A minibinder against a Burkholderiales type-4 uracil-DNA glycosylase

The binder covers a mostly helical surface of its target, a type-4 uracil-DNA glycosylase from Burkholderiales, where nonpolar side chains lie among charged ones. The 90-residue binder meets it chiefly through its second helix. All structures and binding effects here are computed, not measured.

Target: MPLDEAALETLGLGTLWVRRGASIDQRPTQDEARQSDPLGALPAAAIERAPEPVPVPVPSEPSPIDEPAWDDLAYEPPAIPVRRAEAAASSEGRDVGDVAALDWDALEARVSACERCRLCEKRTNTVFGVGDRAGDWMLIGEGPGENEDKQGEPFVGQAGKLLDSMLRALSLARGENVYIANVVKCRPPGNRNPEPDEVARCEPYLQRQVALVKPKLIVALGRVAAQSLLKTDASISSLRGRVHRYEDVPVIVTYHPAYLLRSLPDKAKAWVDLCLAFDTYRQALAEEQAPQ

Starting binder: QKYYFNKKFLKDIIKELEKELEEARKKGASQKKIRKIQMYIFWLLIILVALEAAGIDEPVEYELDLDEEDPDDKEFMKELEEGNKELLAQ

Modelled complex:
């Protein structure tokens, strides 16, 4: 009666693997059995746990900025300085020039003091971004969760730990050819998804960050980031597997790391997405080194 | 295929795979081989993060999707099986 199954259940691994959307086209109606998505994209060999009842209603895409409470330790990423307090003392007016003209220091100060949307009312800190400001890779998530709001740094919860592990598997690292940011810089109250007007008000900062970083590619992490960047309401499953564009930069869409912690079947799909990202990166490098 | 993992075993085998990845690159191995090794590291790191998040030190059983007919997967399965013999012998 070994407890390996119990240990997996404690992790949520045995009950959280689900494939969202794979059976949408034959989707049962709302009053049907909960096997609405029993078959994930799992490889056939991983499915010898034959037809278990589908666990819980699978949220289509759980709020990826919600860090699960069951990790009682915040993840401490490699040391990258957090510069969040400096501009708060500024009493100078703002709304001066166009955000598109700000340099890094001015942009960071503008974001730190920003009150352009209602998200400022409940935040503790803005979360500007971290990493290599000249990096070839830019990873863009949705917005700050609880740990990020408290620390002023993106991806410092368990989703951030997974993100750093994913980078390690690709021989990348936070701050080594990688810049990390979110579409909104302030934590939405109660970890709700940001509203479209909140995203629109915050978008100029991300646009400027992309222009300053000049990445060779963007990886959009999760539905909200992908839909915001690409101005679409399409699902992750329809956006994956293709190379999109944002401000002339190639964009690869994949799952948010917080979602991957709760959905083991989609880890294989995330790997496929990262391979496409690497292929896209190599193509971008080759095109820039073509004839001058 | 079902295998047992604890945090120490995962850390040890990930280090071995990272060394294999570096050696494969130095020898000019195919991109297919390099991506296979990276995929193994990616999967094992996810399991490690999950165990660390839950504070679980005991070995847990987990099934990996490996193809018994793929030569690279067969070699990886043998490595996992050898590590499991040591892990479970204690």
């Amino acid at each position: 009666m070994p407890l390996d199954e119990a240990a997996l259940e404690t992790l949520g691994l045995g009950t959280l693997w689900v494939r969202r959307g794979a059976s949408i086209d034959q989707r049962p109606t709302q009053d049907e059995a909960r096997q609405s998505d029993p078959l994930g994209a799992l490889p056939a060999a991983a499915i010898e746990r034959a037809p278990e009842p589908v666990p819980v209603p699978v949220p289509s895409e759980p709020s990826p900025i919600d860090e699960p409470a069951w990790d009682d330790l915040a993840y401490e990423p490699p040391a990258i300085p957090v510069r969040r307090a400096e501009a708060a003392a500024s009493s100078e007016g703002r709304d001066v020039g166009d955000v598109a003209a700000l340099d890094w220091d001015a942009l960071e100060a503008r974001v730190s003091a920003c009150e352009r949307c209602r998200l400022c009312e409940k935040r503790t800190n803005t979360v500007f971004g971290v990493g290599d400001r000249a990096g070839d890779w830019m990873l863009i998530g949705e917005g700050p969760g609880e740990n990020e709001d408290k620390q002023g740094e993106p991806f410092v919860g368990q989703a951030g730990k997974l993100l750093d592990s994913m980078l390690r598997a690709l021989s990348l690292a936070r701050g080594e050819n990688v810049y990390i940011a979110n579409v909104v810089k302030c934590r939405p109250p109660g970890n709700r998804n940001p509203e479209p007007d909140e995203v629109a008000r915050c978008e100029p900062y991300l646009q400027r960050q992309v222009a300053l970083v000049k990445p060779k590619l963007i990886v959009a992490l999760g539905r909200v980031a992908a839909q915001s960047l690409l101005k679409t309401d399409a699902s992750i499953s329809s956006l994956r597997g293709r190379v999109h564009r944002y401000e002339d930069v190639p964009v690869i869409v994949t799952y948010h790391p917080a979602y991957l912690l709760r959905s083991l079947p989609d880890k294989a799909k995330a790997w496929v997405d990262l391979c496409l990202a690497f292929d896209t990166y190599r193509q971008a490098l080759a095109e820039e080194q073509a004839p001058q | 295929q079902k295998y047992y993992f604890n945090k120490k075993f995962l850390k040890d085998i990930i280090k071995e795979l990272e060394k294999e990845l570096e050696e494969a690159r130095k020898k000019g191995a195919s991109q297919k081989k390099i991506r296979k090794i990276q995929m193994y590291i990616f999967w094992l790191l996810i399991i490690l993060v999950a165990l660390e998040a839950a504070g679980i030190d005991e070995p847990v059983e987990y099934e990996l999707d490996l193809d018994e007919e793929d030569p690279d997967d067969k070699e990886f399965m043998k490595e996992l099986e050898e590590g499991n013999k040591e892990l479970l012998a204690q």

Each mutant is compared with the template, the best design so far. Replaced residues belong to the binder, and their contact partners to the target.

1. Glu52Lys, Ala53Gly and Glu61Arg replace a salt bridge partner of Lys161, a residue resting on Trp70 and Gln158, and one without steady contact. Under these replacements, predicted affinity moves downward. Lys52 loses the bridge, Gly53 only grazes the target, and Arg61 reaches Leu16. Placing a positive charge near Lys161 may contribute.

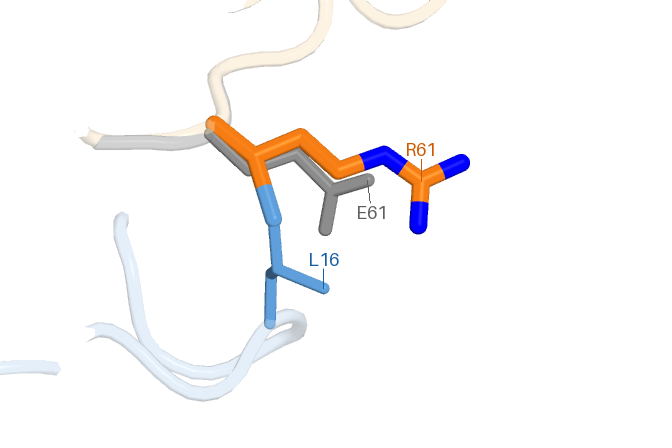
Glu61Arg near target Leu16, old binder overlaid on the new pose, with the old side chain gray, the new orange and target residues blue. Dashes in these pictures mark polar contacts in a single prediction; some don't hold up in repeat predictions, and the text doesn't count them.

2. Glu18Lys reverses a charge paired with Arg168, while Glu61Leu alters a noncontacting position. For this mutant, computed affinity declines. Neither new residue holds a contact, and binder Ile41 and Leu45 lose packing. The broken salt bridge is the likelier cause.

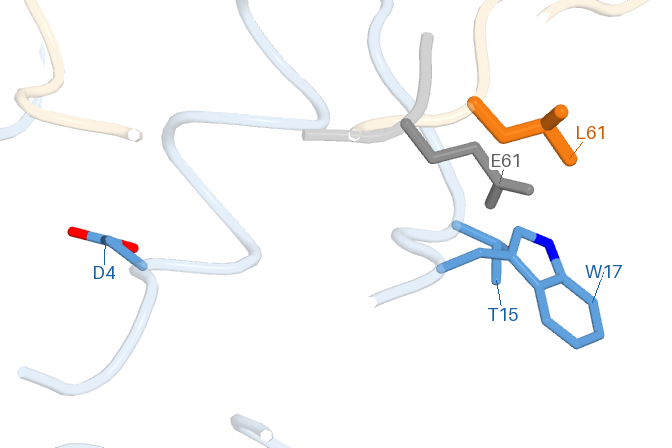
Glu61Leu with target Asp4, Thr15 and Trp17.

3. Gln38Tyr and Leu45His change residues lying against Trp271 and against Ser165 and Arg168, respectively. After these replacements, predicted affinity is far lower. The binder sits differently, and both rings merely brush the target, suggesting that at least one fits poorly.

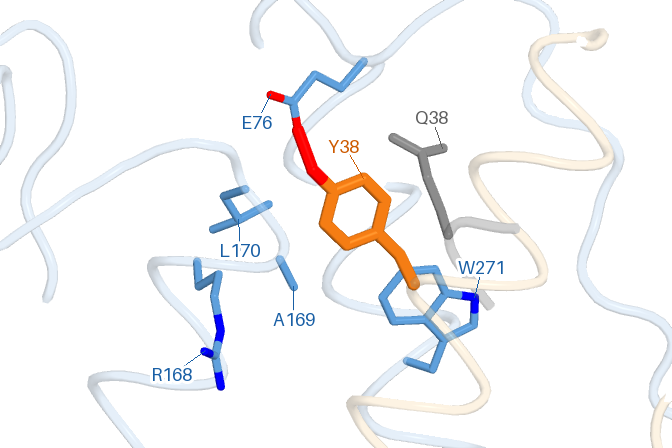
Gln38Tyr with target Glu76, Arg168, Ala169, Leu170 and Trp271.

4. Arg25Gln replaces a hydrogen-bond partner of Ser171, and Ala53Ser adds a hydroxyl beside Trp70 and Gln158. The pair has essentially no predicted effect, and the template stays. Gln25 scarcely reaches Ser171, while Ser53 keeps its packing and hydrogen-bonds to Gln158, so loss and gain may cancel.

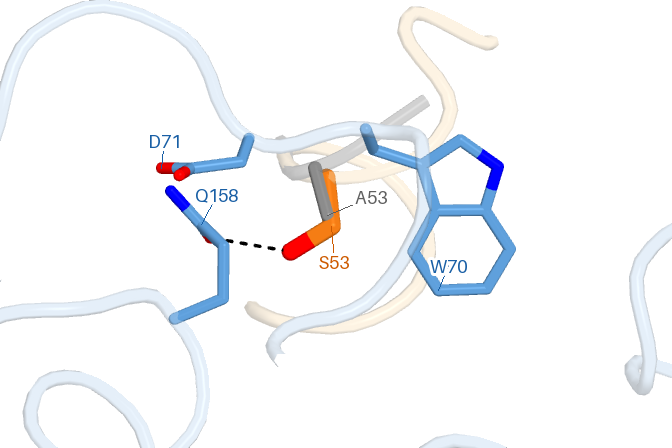
Ala53Ser with target Trp70, Asp71 and Gln158.

5. This mutant combines Arg35Phe, Ala50Ile and Glu52Met. Arg35 packs against Cys275 and pairs with Asp279, Ala50 grazes Leu11, and Glu52 pairs with Lys161. The mutant is predicted to bind far more weakly than the template. No reliable pose emerges, so contacts cannot explain the result, although removing both salt bridges is a plausible cost.

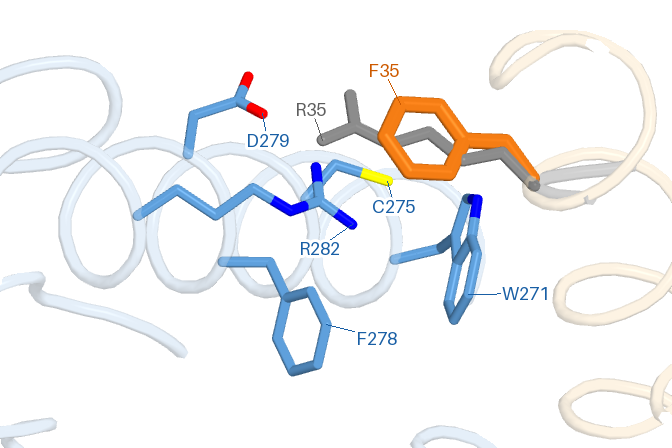
Arg35Phe laid onto the earlier pose, with target Trp271, Cys275, Phe278, Asp279 and Arg282.

6. Phe42Tyr adds a hydroxyl to a ring nestled among Met166, Ala169, Lys267, Trp271 and Leu274. Leu51Ala shortens a noncontacting residue, and Ala53Gly removes the methyl against Trp70 and Gln158. Under these replacements, predicted affinity hardly moves, leaving the template in place. In a different pose, Tyr42 gives up Met166 and Leu274 but hydrogen-bonds to the Lys267 backbone, perhaps a fair exchange. Gly53 only skims Gln158 yet appears tolerable here.

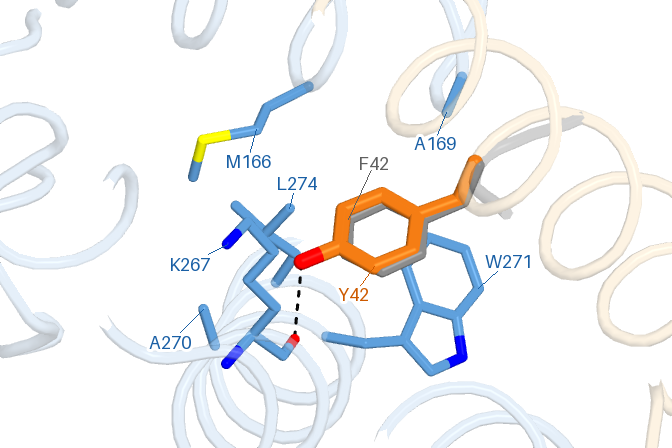
Phe42Tyr, old binder overlaid on the new pose, with target Met166, Ala169, Lys267, Ala270, Trp271 and Leu274.

7. Gln38Leu and Met39Tyr change neighbors that both lean on Trp271, and Glu63Asn alters a noncontacting strand residue. For this mutant, modelled affinity declines sharply. Leu38 and Tyr39 still touch Trp271, and Asn63 brushes Leu16. The contacts offer no clear explanation.

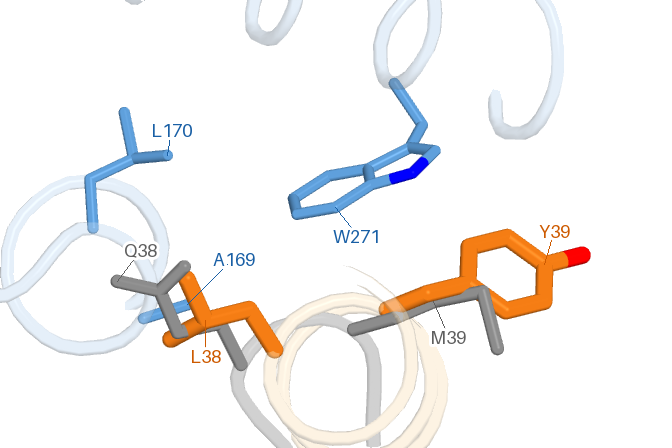
Gln38Leu and Met39Tyr with target Ala169, Leu170 and Trp271.

8. Arg25Ser shortens the partner of Ser171, and Arg35Lys retains the charge at the position contacting Cys275 and Asp279. After these replacements, expected affinity is lower. Ser25 loses contact, while Lys35 keeps the salt bridge but leaves Cys275. Arginine's reach and flat guanidinium group may matter at either site.

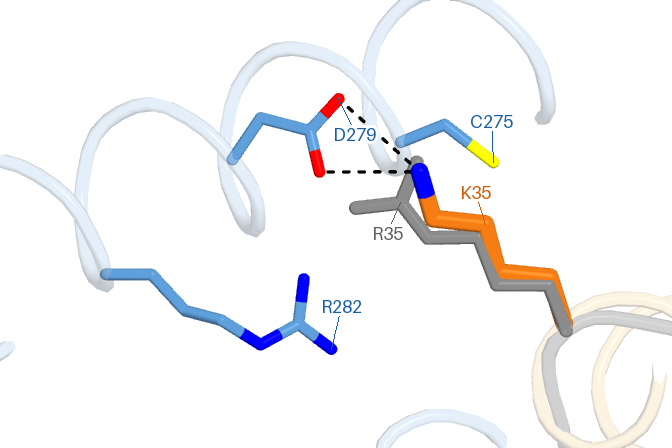
Arg35Lys, old binder overlaid on the new pose, with target Cys275, Asp279 and Arg282.

9. Gln31Asn, Met39Leu and Glu63His replace a residue grazing Arg282, one against Trp271, and one without steady contact. The combination is predicted to be unfavorable. Asn31 hydrogen-bonds to Arg282 and Leu39 keeps Trp271, but binder Phe42 loses Leu274 and binder Ile46 loses Leu162. That lost nonpolar packing may outweigh the new bond.

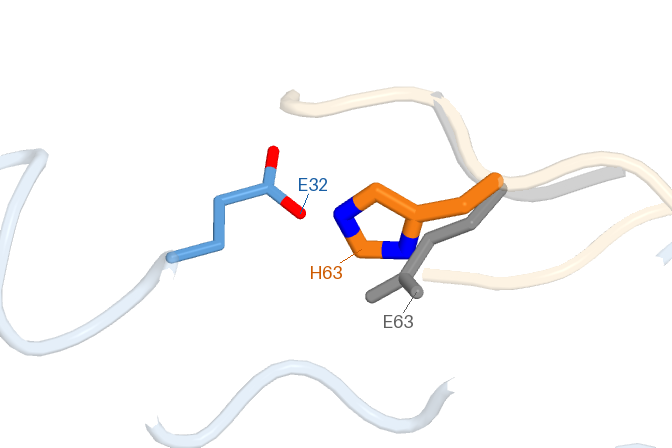
Glu63His, old binder overlaid on the new pose, with target Glu32.

10. Leu45Lys and Glu52Lys put positive charges where the template meets Ser165, Arg168 and Lys161, while Asp65Ser alters a noncontacting loop residue. This mutant is predicted to reduce affinity greatly relative to the template. Its placement is too uncertain to give contacts, but repulsion from Arg168 and Lys161 is a reasonable inference.

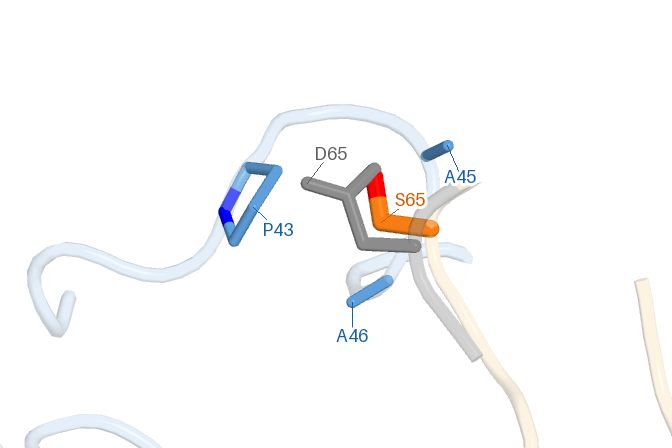
Asp65Ser laid onto the earlier pose, with target Pro43, Ala45 and Ala46.

11. Leu21Arg, Leu45Val and Glu52Leu change a residue grazing Ser171, one against Ser165 and Arg168, and the partner of Lys161. Under these replacements, computed affinity stays about level, and the template is retained. Val45 keeps Ser165 and Leu52 loses contact. Arg21 hydrogen-bonds to the Ala169 backbone, and binder Tyr62 to Lys267 and the Leu264 backbone. These gains may cover for the lost salt bridge, which appears dispensable here.

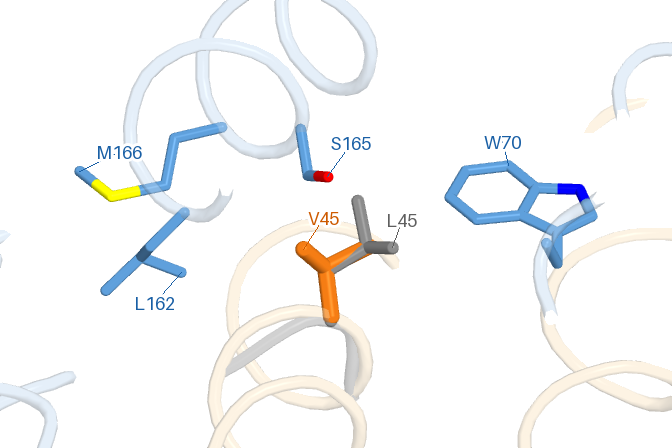
Leu45Val, old binder overlaid on the new pose, with target Trp70, Leu162, Ser165 and Met166.

12. Val49Ile enlarges a residue against Lys161 and Leu162, and Val60Ala trims a noncontacting one. For this mutant, predicted affinity declines. Ile49 keeps only Leu162, and binder Ala53 leaves Gln158. The extra carbon may nudge the helix away, though Ala60 could also affect the binder's fold.

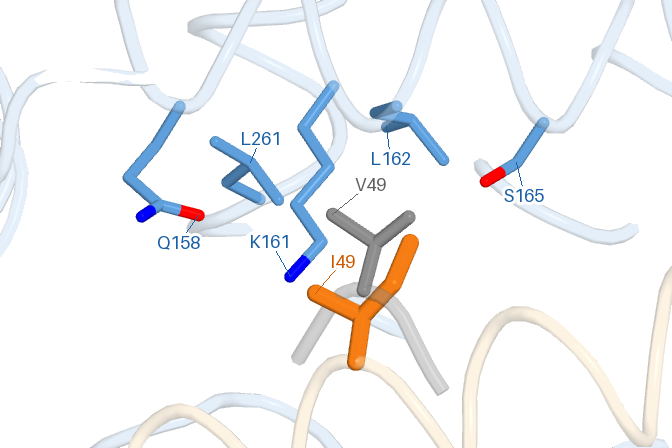
Val49Ile with target Gln158, Lys161, Leu162, Ser165 and Leu261.

13. Ile41Thr puts a smaller, polar residue against Ala169, and Asp65Glu lengthens a noncontacting loop residue. After these replacements, predicted affinity is higher, and this mutant becomes the template. Thr41 still packs against Ala169, and Glu65 has no steady partner. The binder adopts a different pose, but these contacts do not explain the gain.

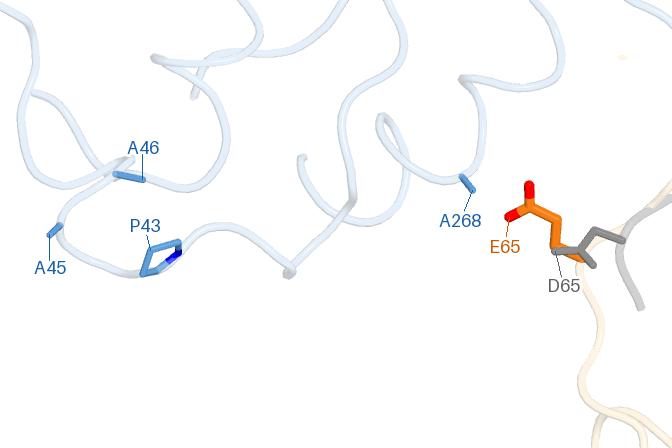
Asp65Glu with target Pro43, Ala45, Ala46 and Ala268.

14. Glu22Ala, Met39Gln and Tyr62Val replace a noncontacting residue, one against Trp271, and a tyrosine that now packs and hydrogen-bonds with Leu264 and Lys267. The combination is computed to be favorable and becomes the template. Gln39 keeps Trp271, while Val62 only grazes its partners. Binder Trp43, Ile47 and Val49 gain Ala268, Lys267 and Leu261, respectively. Removing the tyrosine may let the helix settle, but no single replacement can be credited.

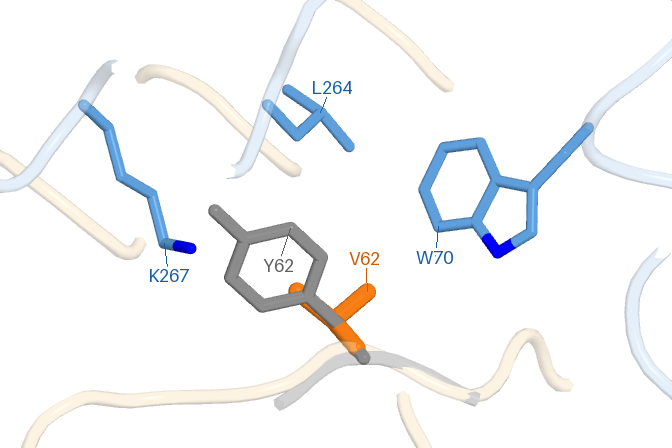
Tyr62Val, old binder overlaid on the new pose, with target Trp70, Leu264 and Lys267.

15. Lys11Arg and Ile13Leu alter noncontacting residues, while Trp43Asp replaces a ring that rests on Lys267 and Ala268 and hydrogen-bonds to the Lys267 backbone. Compared with the template, this mutant is predicted to reduce affinity. Asp43 touches Lys267 without a salt bridge or the hydrogen bond, and both it and binder Glu65 lose Ala268. The indole's broad face and hydrogen-bond donor probably suit this site better.

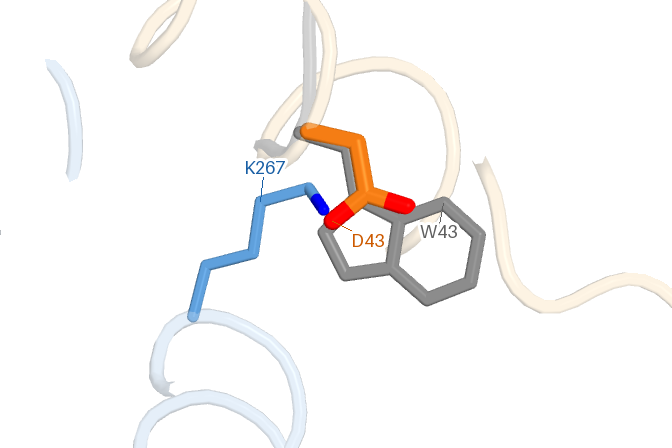
Trp43Asp, old binder overlaid on the new pose, with target Lys267.

The best design is mutant 14, carrying Glu22Ala, Met39Gln, Ile41Thr, Tyr62Val and Asp65Glu. It is predicted to bind better than the starting binder, with a confidently modelled interface.

Final binder: QKYYFNKKFLKDIIKELEKELAEARKKGASQKKIRKIQQYTFWLLIILVALEAAGIDEPVEVELELDEEDPDDKEFMKELEEGNKELLAQ

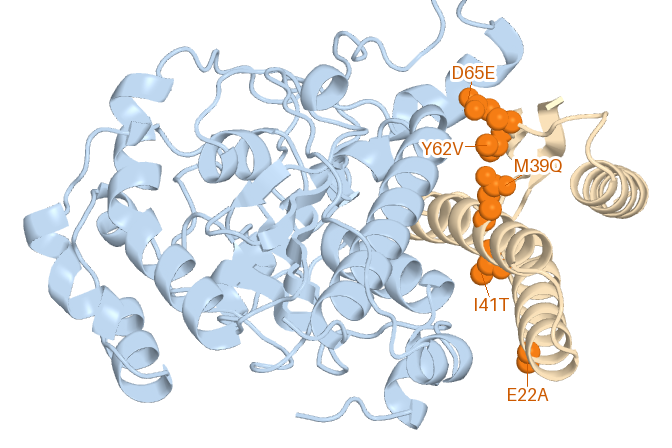
The final complex, target pale blue and binder pale orange, with side chains that differ from the start as orange spheres.

The predictions favor a nonpolar helical face with polar edges, although every mutant combines replacements, so individual preferences remain inferences. At the center, the binder needs an aromatic residue at 42 against target Met166, Trp271 and Leu274, and Trp43 against target Lys267 and Ala268. Binder Leu45, Ile46, Ile47 and Val49 supply aliphatic packing, with a small residue at 53 beside target Gln158. Glutamines at binder positions 38 and 39 suit target Trp271, and Thr41 suits target Ala169. At the edges, the models favor binder Glu18 opposite target Arg168, and binder Arg35 against target Cys275 and Asp279.

They argue against binder lysines at 18, 45 and 52, near the target's positive charges, and against histidine at 45, aspartate at 43, extra bulk at 49, and leucine or tyrosine at 38 and 39.